Substitutions in a minibinder against a DUF177 domain protein

Target, a DUF177 domain-containing protein from candidate phyla bacteria: MVKDLFLTLEELKELDSYSEDFDSETIGLDEIPITGGRITLTITKGELFIFQGRISFTARLVCARCGEEFEQEFDEEFHREYIFGRDPYDSLPQVELRRQDLDRVYFQDIGIDLKGAIREAVITAIPMAPHCREDCRGVCPICGKNLNYGDCSCPKEGGGGWLEEFLKNKRSD

Starting binder, 77 residues: NIFKSIFSFLKKLYKMASSSVLKTLIKKYMRKIKALEFQYRRNRGNRRQQRLTVLQAESYIDKVIRLYRRERRRRRQ

Predicted structure:
Amino acid sequence: MVKDLFLTLEELKELDSYSEDFDSETIGLDEIPITGGRITLTITKGELFIFQGRISFTARLVCARCGEEFEQEFDEEFHREYIFGRDPYDSLPQVELRRQDLDRVYFQDIGIDLKGAIREAVITAIPMAPHCREDCRGVCPICGKNLNYGDCSCPKEGGGGWLEEFLKNKRSD
Amino acid sequence: NIFKSIFSFLKKLYKMASSSVLKTLIKKYMRKIKALEFQYRRNRGNRRQQRLTVLQAESYIDKVIRLYRRERRRRRQ
């Protein structure tokens, strides 16, 4: 199945909504396995084209605390404003950007390719330190044991206590 | 180190930017770059996760550059 994720200017003028599936291959994101991707948009037309809706997907991630692979579902707000024409700021020496400028894109082509915007939304929606669960204990910094499966006997960091504990255990044998 | 280079570049852009919304965004992203560097170092041996941190850092700087170009004076050729 070929997924284009491209809306022509004619389609933009005719459509009130847009829905399409995507995955890692569709949006050119080889680094992160994405499945079950779907974007669902309302298109408001006026002086500009306002895309408002939801982007959802499942990503296979590695827990930043314990290193285990897990899957996480995402459902995020998606908002973009597209204006056909030349950016009026191009002709000004300097401007004060406003909050609304942060999501505004000018285009002069025959349509809008959503692949880049979807890719950006996916990448920025994933937290920089994903956790398999909120209370993940992570790994021991000394031996690397996954503490979610039990405690380790490594000495605590930052003190000489590990030597004392080592000597205590050695003598008790 | 790509994260140190990105951080230094954002610091320079912060000084050059004039819009308060852009300055606020750059400052937010500078903190995120520091956190991403930490995560990158913690993910030795996990290429997929390390590449994710690079992609996220690049996404942040690309947005800042795009907005800065809209703000700053253009040179005529």
């Amino acid at each position: 199945m070929v997924k284009d994720l491209f809306l022509t200017l004619e389609e933009l003028k005719e459509l009130d909504s847009y829905s399409e599936d995507f995955d890692s291959e569709t949006i050119g994101l080889d680094e992160i396995p994405i499945t079950g991707g779907r974007i669902t948009l309302t298109i408001t037309k006026g002086e500009l084209f306002i895309f408002q809706g939801r982007i959802s997907f499942t990503a296979r991630l590695v827990c930043a605390r314990c290193g285990e692979e897990f899957e996480q579902e995402f459902d995020e707000e998606f908002h973009r404003e597209y204006i056909f024409g030349r950016d009026p700021y191009d002709s000004l020496p300097q401007v004060e950007l406003r909050r609304q400028d942060l999501d505004r894109v000018y285009f002069q082509d025959i349509g809008i390719d959503l692949k880049g915007a979807i890719r950006e939304a996916v990448i920025t929606a994933i937290p920089m330190a994903p956790h398999c669960r909120e209370d993940c204990r992570g790994v021991c910094p000394i031996c690397g044991k996954n503490l979610n499966y039990g405690d380790c006997s490594c000495p605590k960091e930052g003190g000489g206590g590990w030597l004392e504990e080592f000597l205590k255990n050695k003598r008790s044998d | 180190n790509i994260f140190k280079s990105i951080f230094s570049f954002l610091k320079k852009l912060y000084k050059m930017a004039s819009s308060s919304v852009l300055k606020t965004l750059i400052k937010k992203y500078m903190r995120k770059i520091k956190a991403l560097e930490f995560q990158y170092r913690r993910n030795r041996g996990n290429r997929r996760q390390q590449r994710l941190t690079v992609l996220q850092a690049e996404s942040y700087i690309d947005k800042v550059i795009r907005l800065y170009r809209r703000e700053r004076r253009r040179r005529r050729q």

The site includes nonpolar target residues such as V62, L97, L102, I123, I126 and M128, interspersed with acidic ones such as E31, D87 and E120. The binder's third helix runs across it, while the second helix and the loops around binder positions 19 and 73 add further contacts. All structures and binding effects here are calculated, and only experiments could confirm them. Each variant is compared with the reference, meaning the best design up to that point.

The first variant combines K4S and S59T and is predicted to strengthen binding. Position 4, in the first helix, has no lasting contact with the target as either residue. In the third helix, S59 only grazes the target's E120, I123 and T124, whereas T59 rests against E120 and I123. Threonine's extra methyl group plausibly fills a small gap, though neither substitution is tested alone. A salt bridge from binder K63 to target D103 disappears. Both substitutions enter the reference.

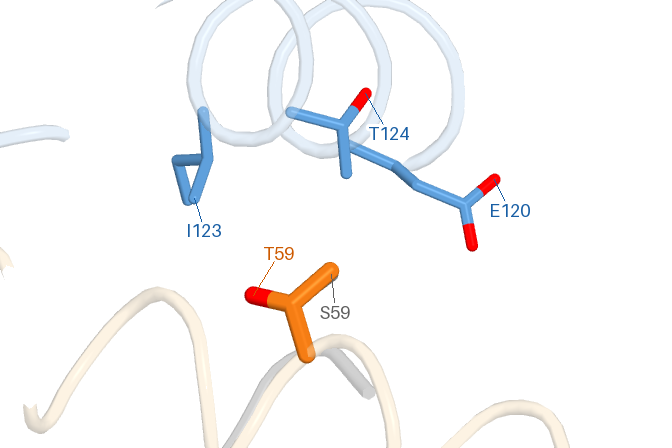
S59T beside target E120, I123 and T124, with the old side chain gray, the new one orange and target residues blue. Here and below, any dashes link polar atoms that lie close in one sampled model; the description keeps to bonds found in a majority of the models.

L55W leaves predicted binding about the same. In the third helix, L55 lies against the target's E31 and I123. Tryptophan keeps both and reaches L29 and I32 too, and the binder's K63 bridge returns. There seems to be room for a large ring, but the wider contact brings no clear benefit, so leucine stays.

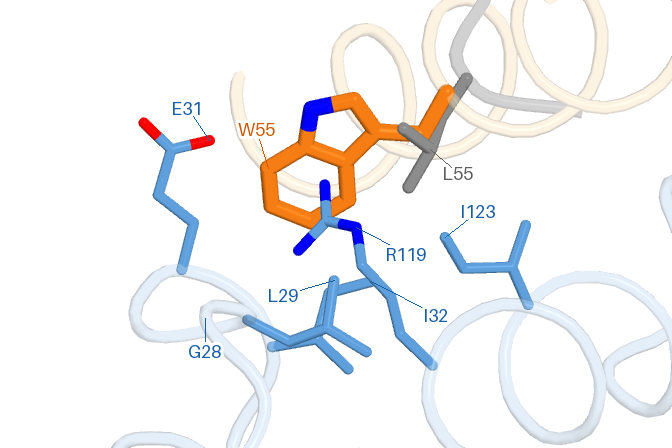
L55W among target L29, E31, I32 and I123.

L67E is predicted to weaken binding greatly. L67, further along the same helix, sits against the target's L102, and with glutamate there the complex can no longer be modelled reliably. A likely reason is that a hydrophobic contact gives way to a charge that is costly to bury, close to the target's acidic D101.

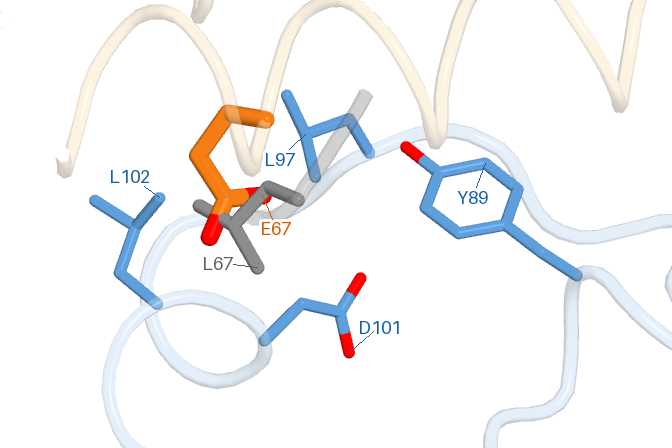
L67E near target Y89, L97, D101 and L102.

S19L is also far inferior by the score. S19, in the loop before the second helix, touches the target's L97 and hydrogen bonds to its backbone. The leucine variant has no trustworthy placement on the target, so its contacts are unknown. Leucine lacks a hydroxyl to make that bond and may be too bulky so near the target's main chain.

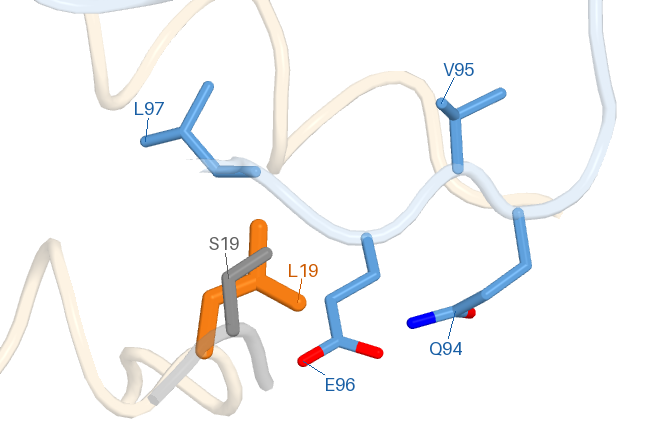
S19L alongside target Q94, V95, E96 and L97.

Together, L55K and E71Y are predicted to be very harmful. In the reference, L55 covers the target's E31 and I123, while E71, at the end of the third helix, leans on target L97 and makes a backbone-to-backbone hydrogen bond with V95. No dependable arrangement of the complex emerges. Lysine may suit the partly nonpolar pocket poorly, or tyrosine may crowd the backbone pairing, but the two effects cannot be separated.

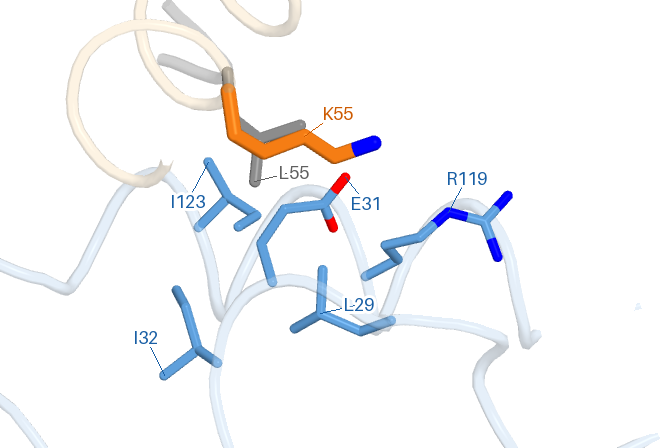
L55K near target L29, E31, I32, R119 and I123.

With S19K, the binder is predicted to bind more weakly. Lysine gives up serine's hold on target L97 and merely brushes E96, despite their opposite charges. Binder V21 and R70 pick up contacts, but the S18 bond to target Q94, the E71 bond to target V95 and the N46 contact with target V62 all go. Since both leucine and lysine do worse, position 19 appears to need a small side chain that can bond to the target backbone.

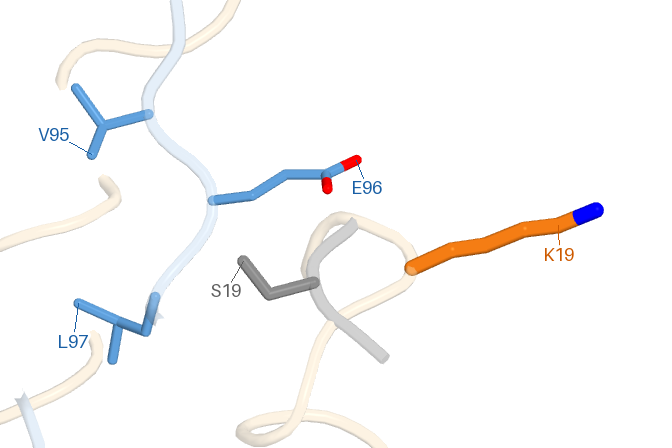
S19K next to target V95, E96 and L97.

L55N is predicted to weaken binding. Asparagine still touches the target's E31 and I123 and adds a hydrogen bond to E31, while binder R73 gains one to the backbone of target D90. These bonds apparently fail to make up for a poorer hydrophobic surface against I123. That reading also fits the tolerance for tryptophan, and leucine again stays.

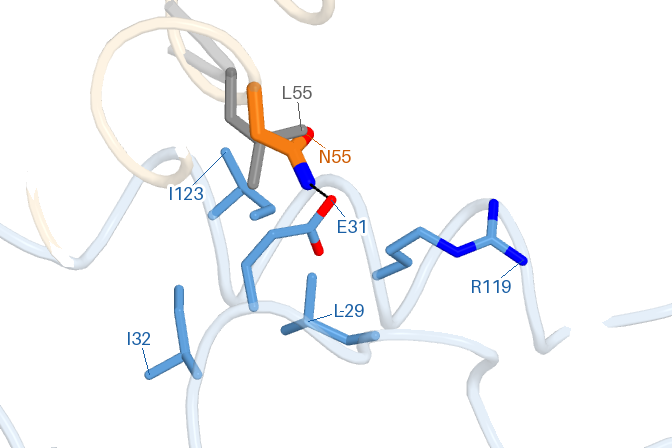
L55N with target E31, I32 and I123 nearby.

A35M is predicted to be harmless, though no real help. Alanine in the second helix already meets the target's M128, and methionine meets that same residue without finding another partner. The reference keeps alanine.

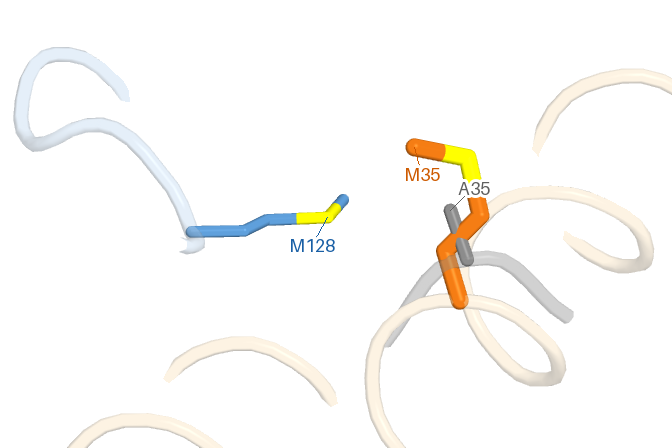
A35M beside target M128.

S18F is predicted to strengthen binding greatly. In the loop before the second helix, serine offers a hydrogen bond to the target's Q94. Phenylalanine instead lies along Q94, V95 and E96, and the neighbouring binder S19 now touches E96 as well. A broad ring can cover the backbone and aliphatic parts of even polar residues, which is probably worth more than an exposed hydrogen bond that competes with water. F18 joins the reference.

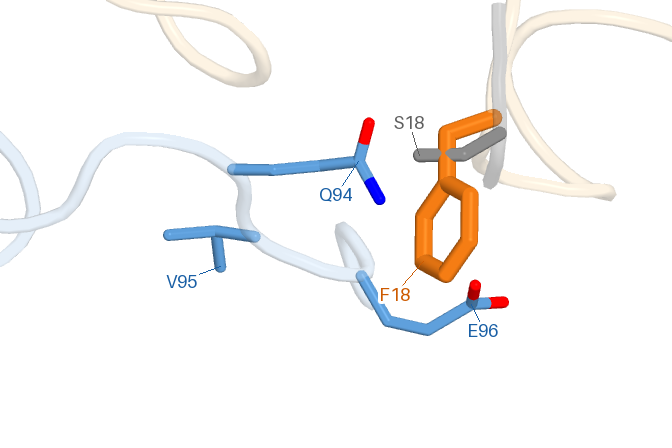
S18F against target Q94, V95 and E96.

The Q49L variant is predicted to bind more tightly. Near the start of the third helix, glutamine hydrogen bonds to the backbone of target M128, whereas leucine settles against V62 and A64. The surrounding contacts shift too: binder L52 trades target I32 for P130, L55 picks up I32, Y60 reaches T124, and K32 leaves M128. Leucine suits this small nonpolar patch and may seat the helix better. It is carried forward.

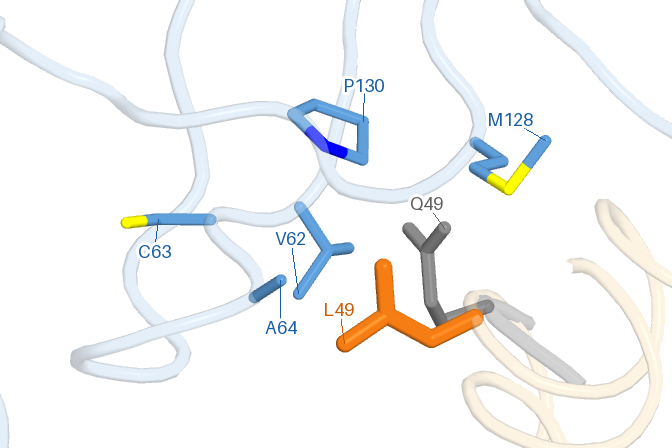
Q49L near target V62, A64, M128 and P130.

Q56N is predicted to be very harmful. From the middle of the third helix, Q56 touches the target's I123 and hydrogen bonds to the backbone of both I123 and I126. Asparagine has the same amide but is one carbon shorter, and it loses the bond to I126. Despite some gains elsewhere, binder L49, L52 and L55 also lose their contacts with target V62, P130 and I32, respectively. Glutamine's reach seems necessary to make both bonds with the helix properly seated.

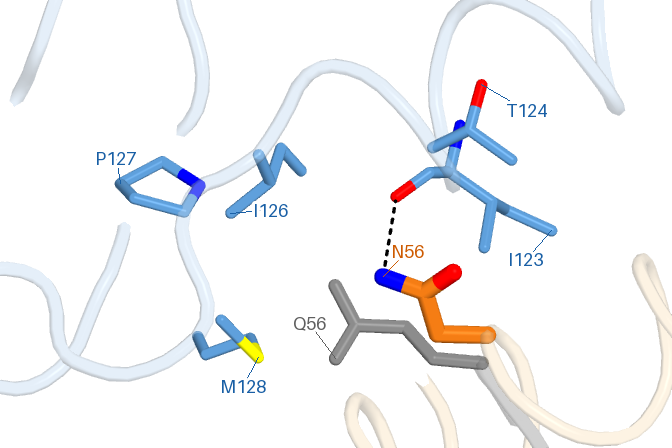
Q56N facing target I123, T124, I126 and P127.

R72N makes essentially no difference to the score. In the loop after the third helix, both residues hydrogen bond to the target's Q94, so arginine's length and charge appear dispensable. Binder R74 gains a contact with target P93 and the K63 bridge reappears, but the reference is unchanged.

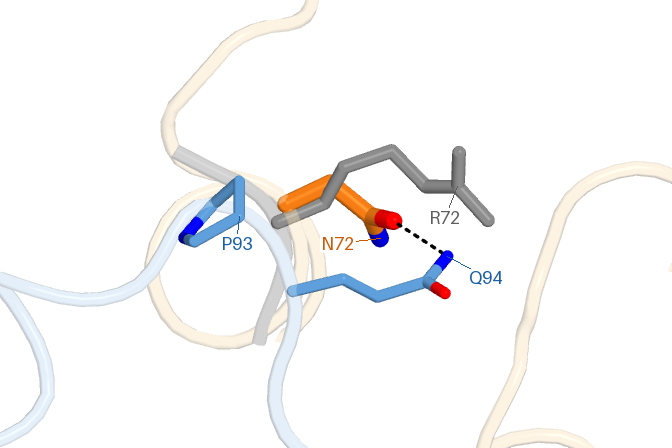
R72N beside target P93 and Q94.

A35V with K63R is predicted to be neutral. Valine touches the target's M128 just as alanine does, and binder K32 and Y60 now touch it too. In the third helix, K63 only skims target L102, D103 and E120, while arginine forms a salt bridge with D103 and a hydrogen bond to the L102 backbone. These attractive-looking contacts yield no net gain, perhaps because water solvates the charges about as well. Neither substitution is kept.

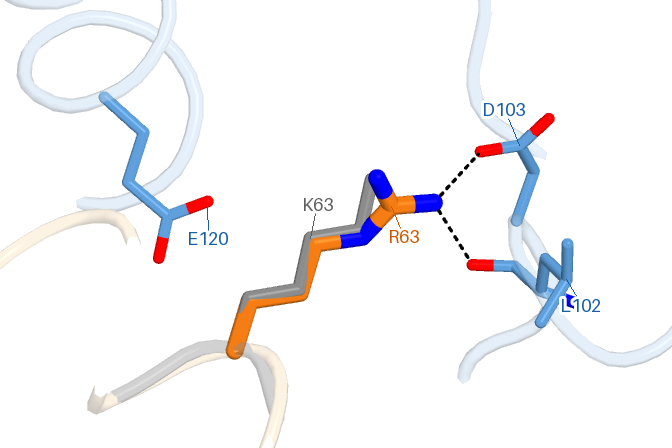
K63R near target L102, D103 and E120.

Pairing A35V with Q56K is predicted to weaken binding. V35 again touches target M128. K56 keeps the hydrogen bonds to the backbone of target I123 and I126, but its side chain lies against M128 instead of I123. Binder S20 and K32 gain contacts, while Q39, T59 and Y60 lose theirs with target M128, I123 and T124, respectively. Valine was tolerated in the previous pair, making lysine the likelier cause, although it is not isolated. Making both bonds may be insufficient without glutamine's neutral amide and close fit.

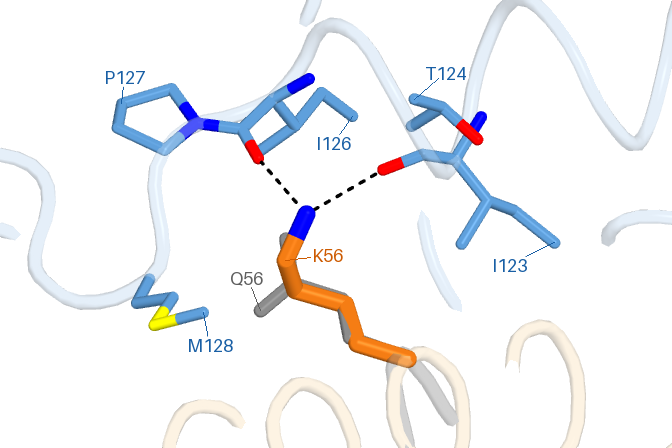
Q56K among target I123, T124, I126 and M128.

T53Y is inferior by the score. Threonine, in the third helix, has only a glancing contact with the target's M128, whereas tyrosine presses against it and hydrogen bonds to its backbone. Binder S20 gains a bond to target E96 and K63 bridges to D103, but L52 comes away from target P130. The ring may nudge the helix out of position, though the contacts alone do not account well for the decline. Threonine stays.

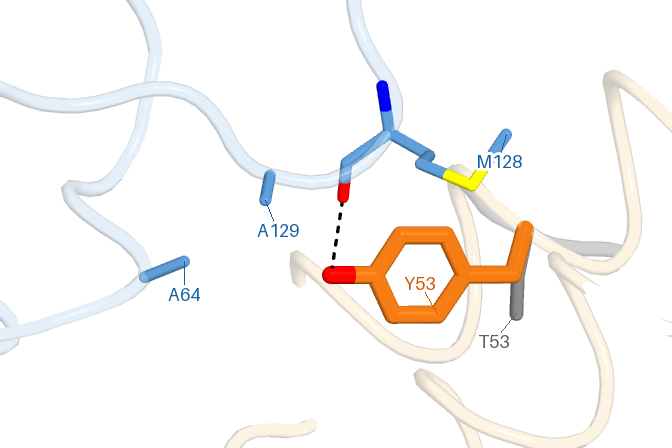
T53Y next to target A64, M128 and A129.

R41K has no appreciable effect on predicted binding. Neither residue at this second-helix position makes sustained contact with the target, and the positive charge is preserved. Binder T59 loses its contact with target I123 without an evident cost, and the substitution is not adopted.

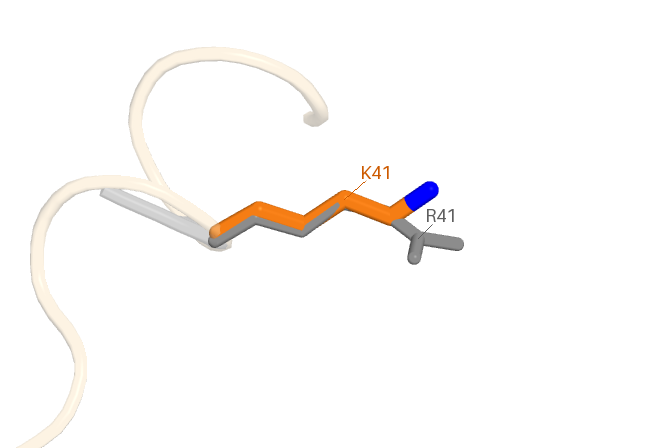
R41K, with no target residue close enough to be drawn.

The best design overall carries K4S, S18F, Q49L and S59T. It is far superior to the starting binder by the score, and its interface is modelled with confidence.

Final sequence: NIFSSIFSFLKKLYKMAFSSVLKTLIKKYMRKIKALEFQYRRNRGNRRLQRLTVLQAETYIDKVIRLYRRERRRRRQ

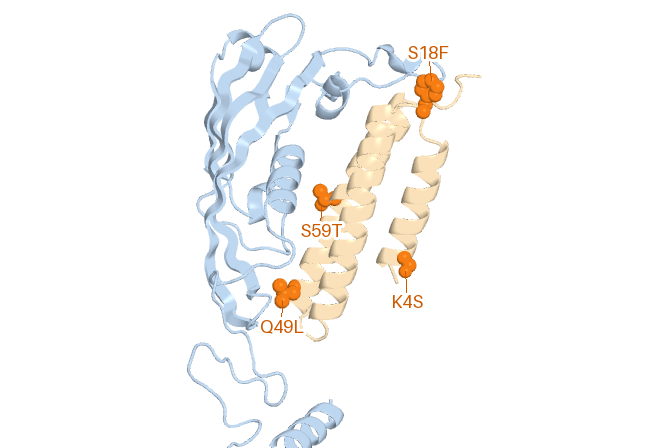
The whole final complex, with the target pale blue, the binder pale orange and the side chains that differ from the start as orange spheres.

For this target, the predictions favor hydrophobic contact combined with a few precisely placed hydrogen bonds to its backbone. In the binder's loop, that means an aromatic ring at 18 over target Q94 to E96, followed by a small serine at 19 bonding to the V95 and L97 backbone. Along the third helix, they favor leucine at 49 against target V62 and A64, a nonpolar residue at 55 against I32 and I123, glutamine at 56 bonding to I123 and I126, and leucine at 67 against L97 and L102. Threonine at 59 looks suitable, though its support comes from a paired substitution. Binder L52, R48, R66, R70 and R73 also contribute contacts in the model, the arginines through salt bridges to acidic target residues, but they are never varied.

The predictions argue against long side chains at binder position 19, a bulky ring at 53, a small polar residue at 55, a shorter amide or probably lysine at 56, and a negative charge at 67. Positions 35, 41, 63 and 72 tolerate the substitutions tried without benefiting from them. An extra hydrogen bond or salt bridge is not enough to expect tighter binding here, particularly when it comes at the expense of nonpolar contact.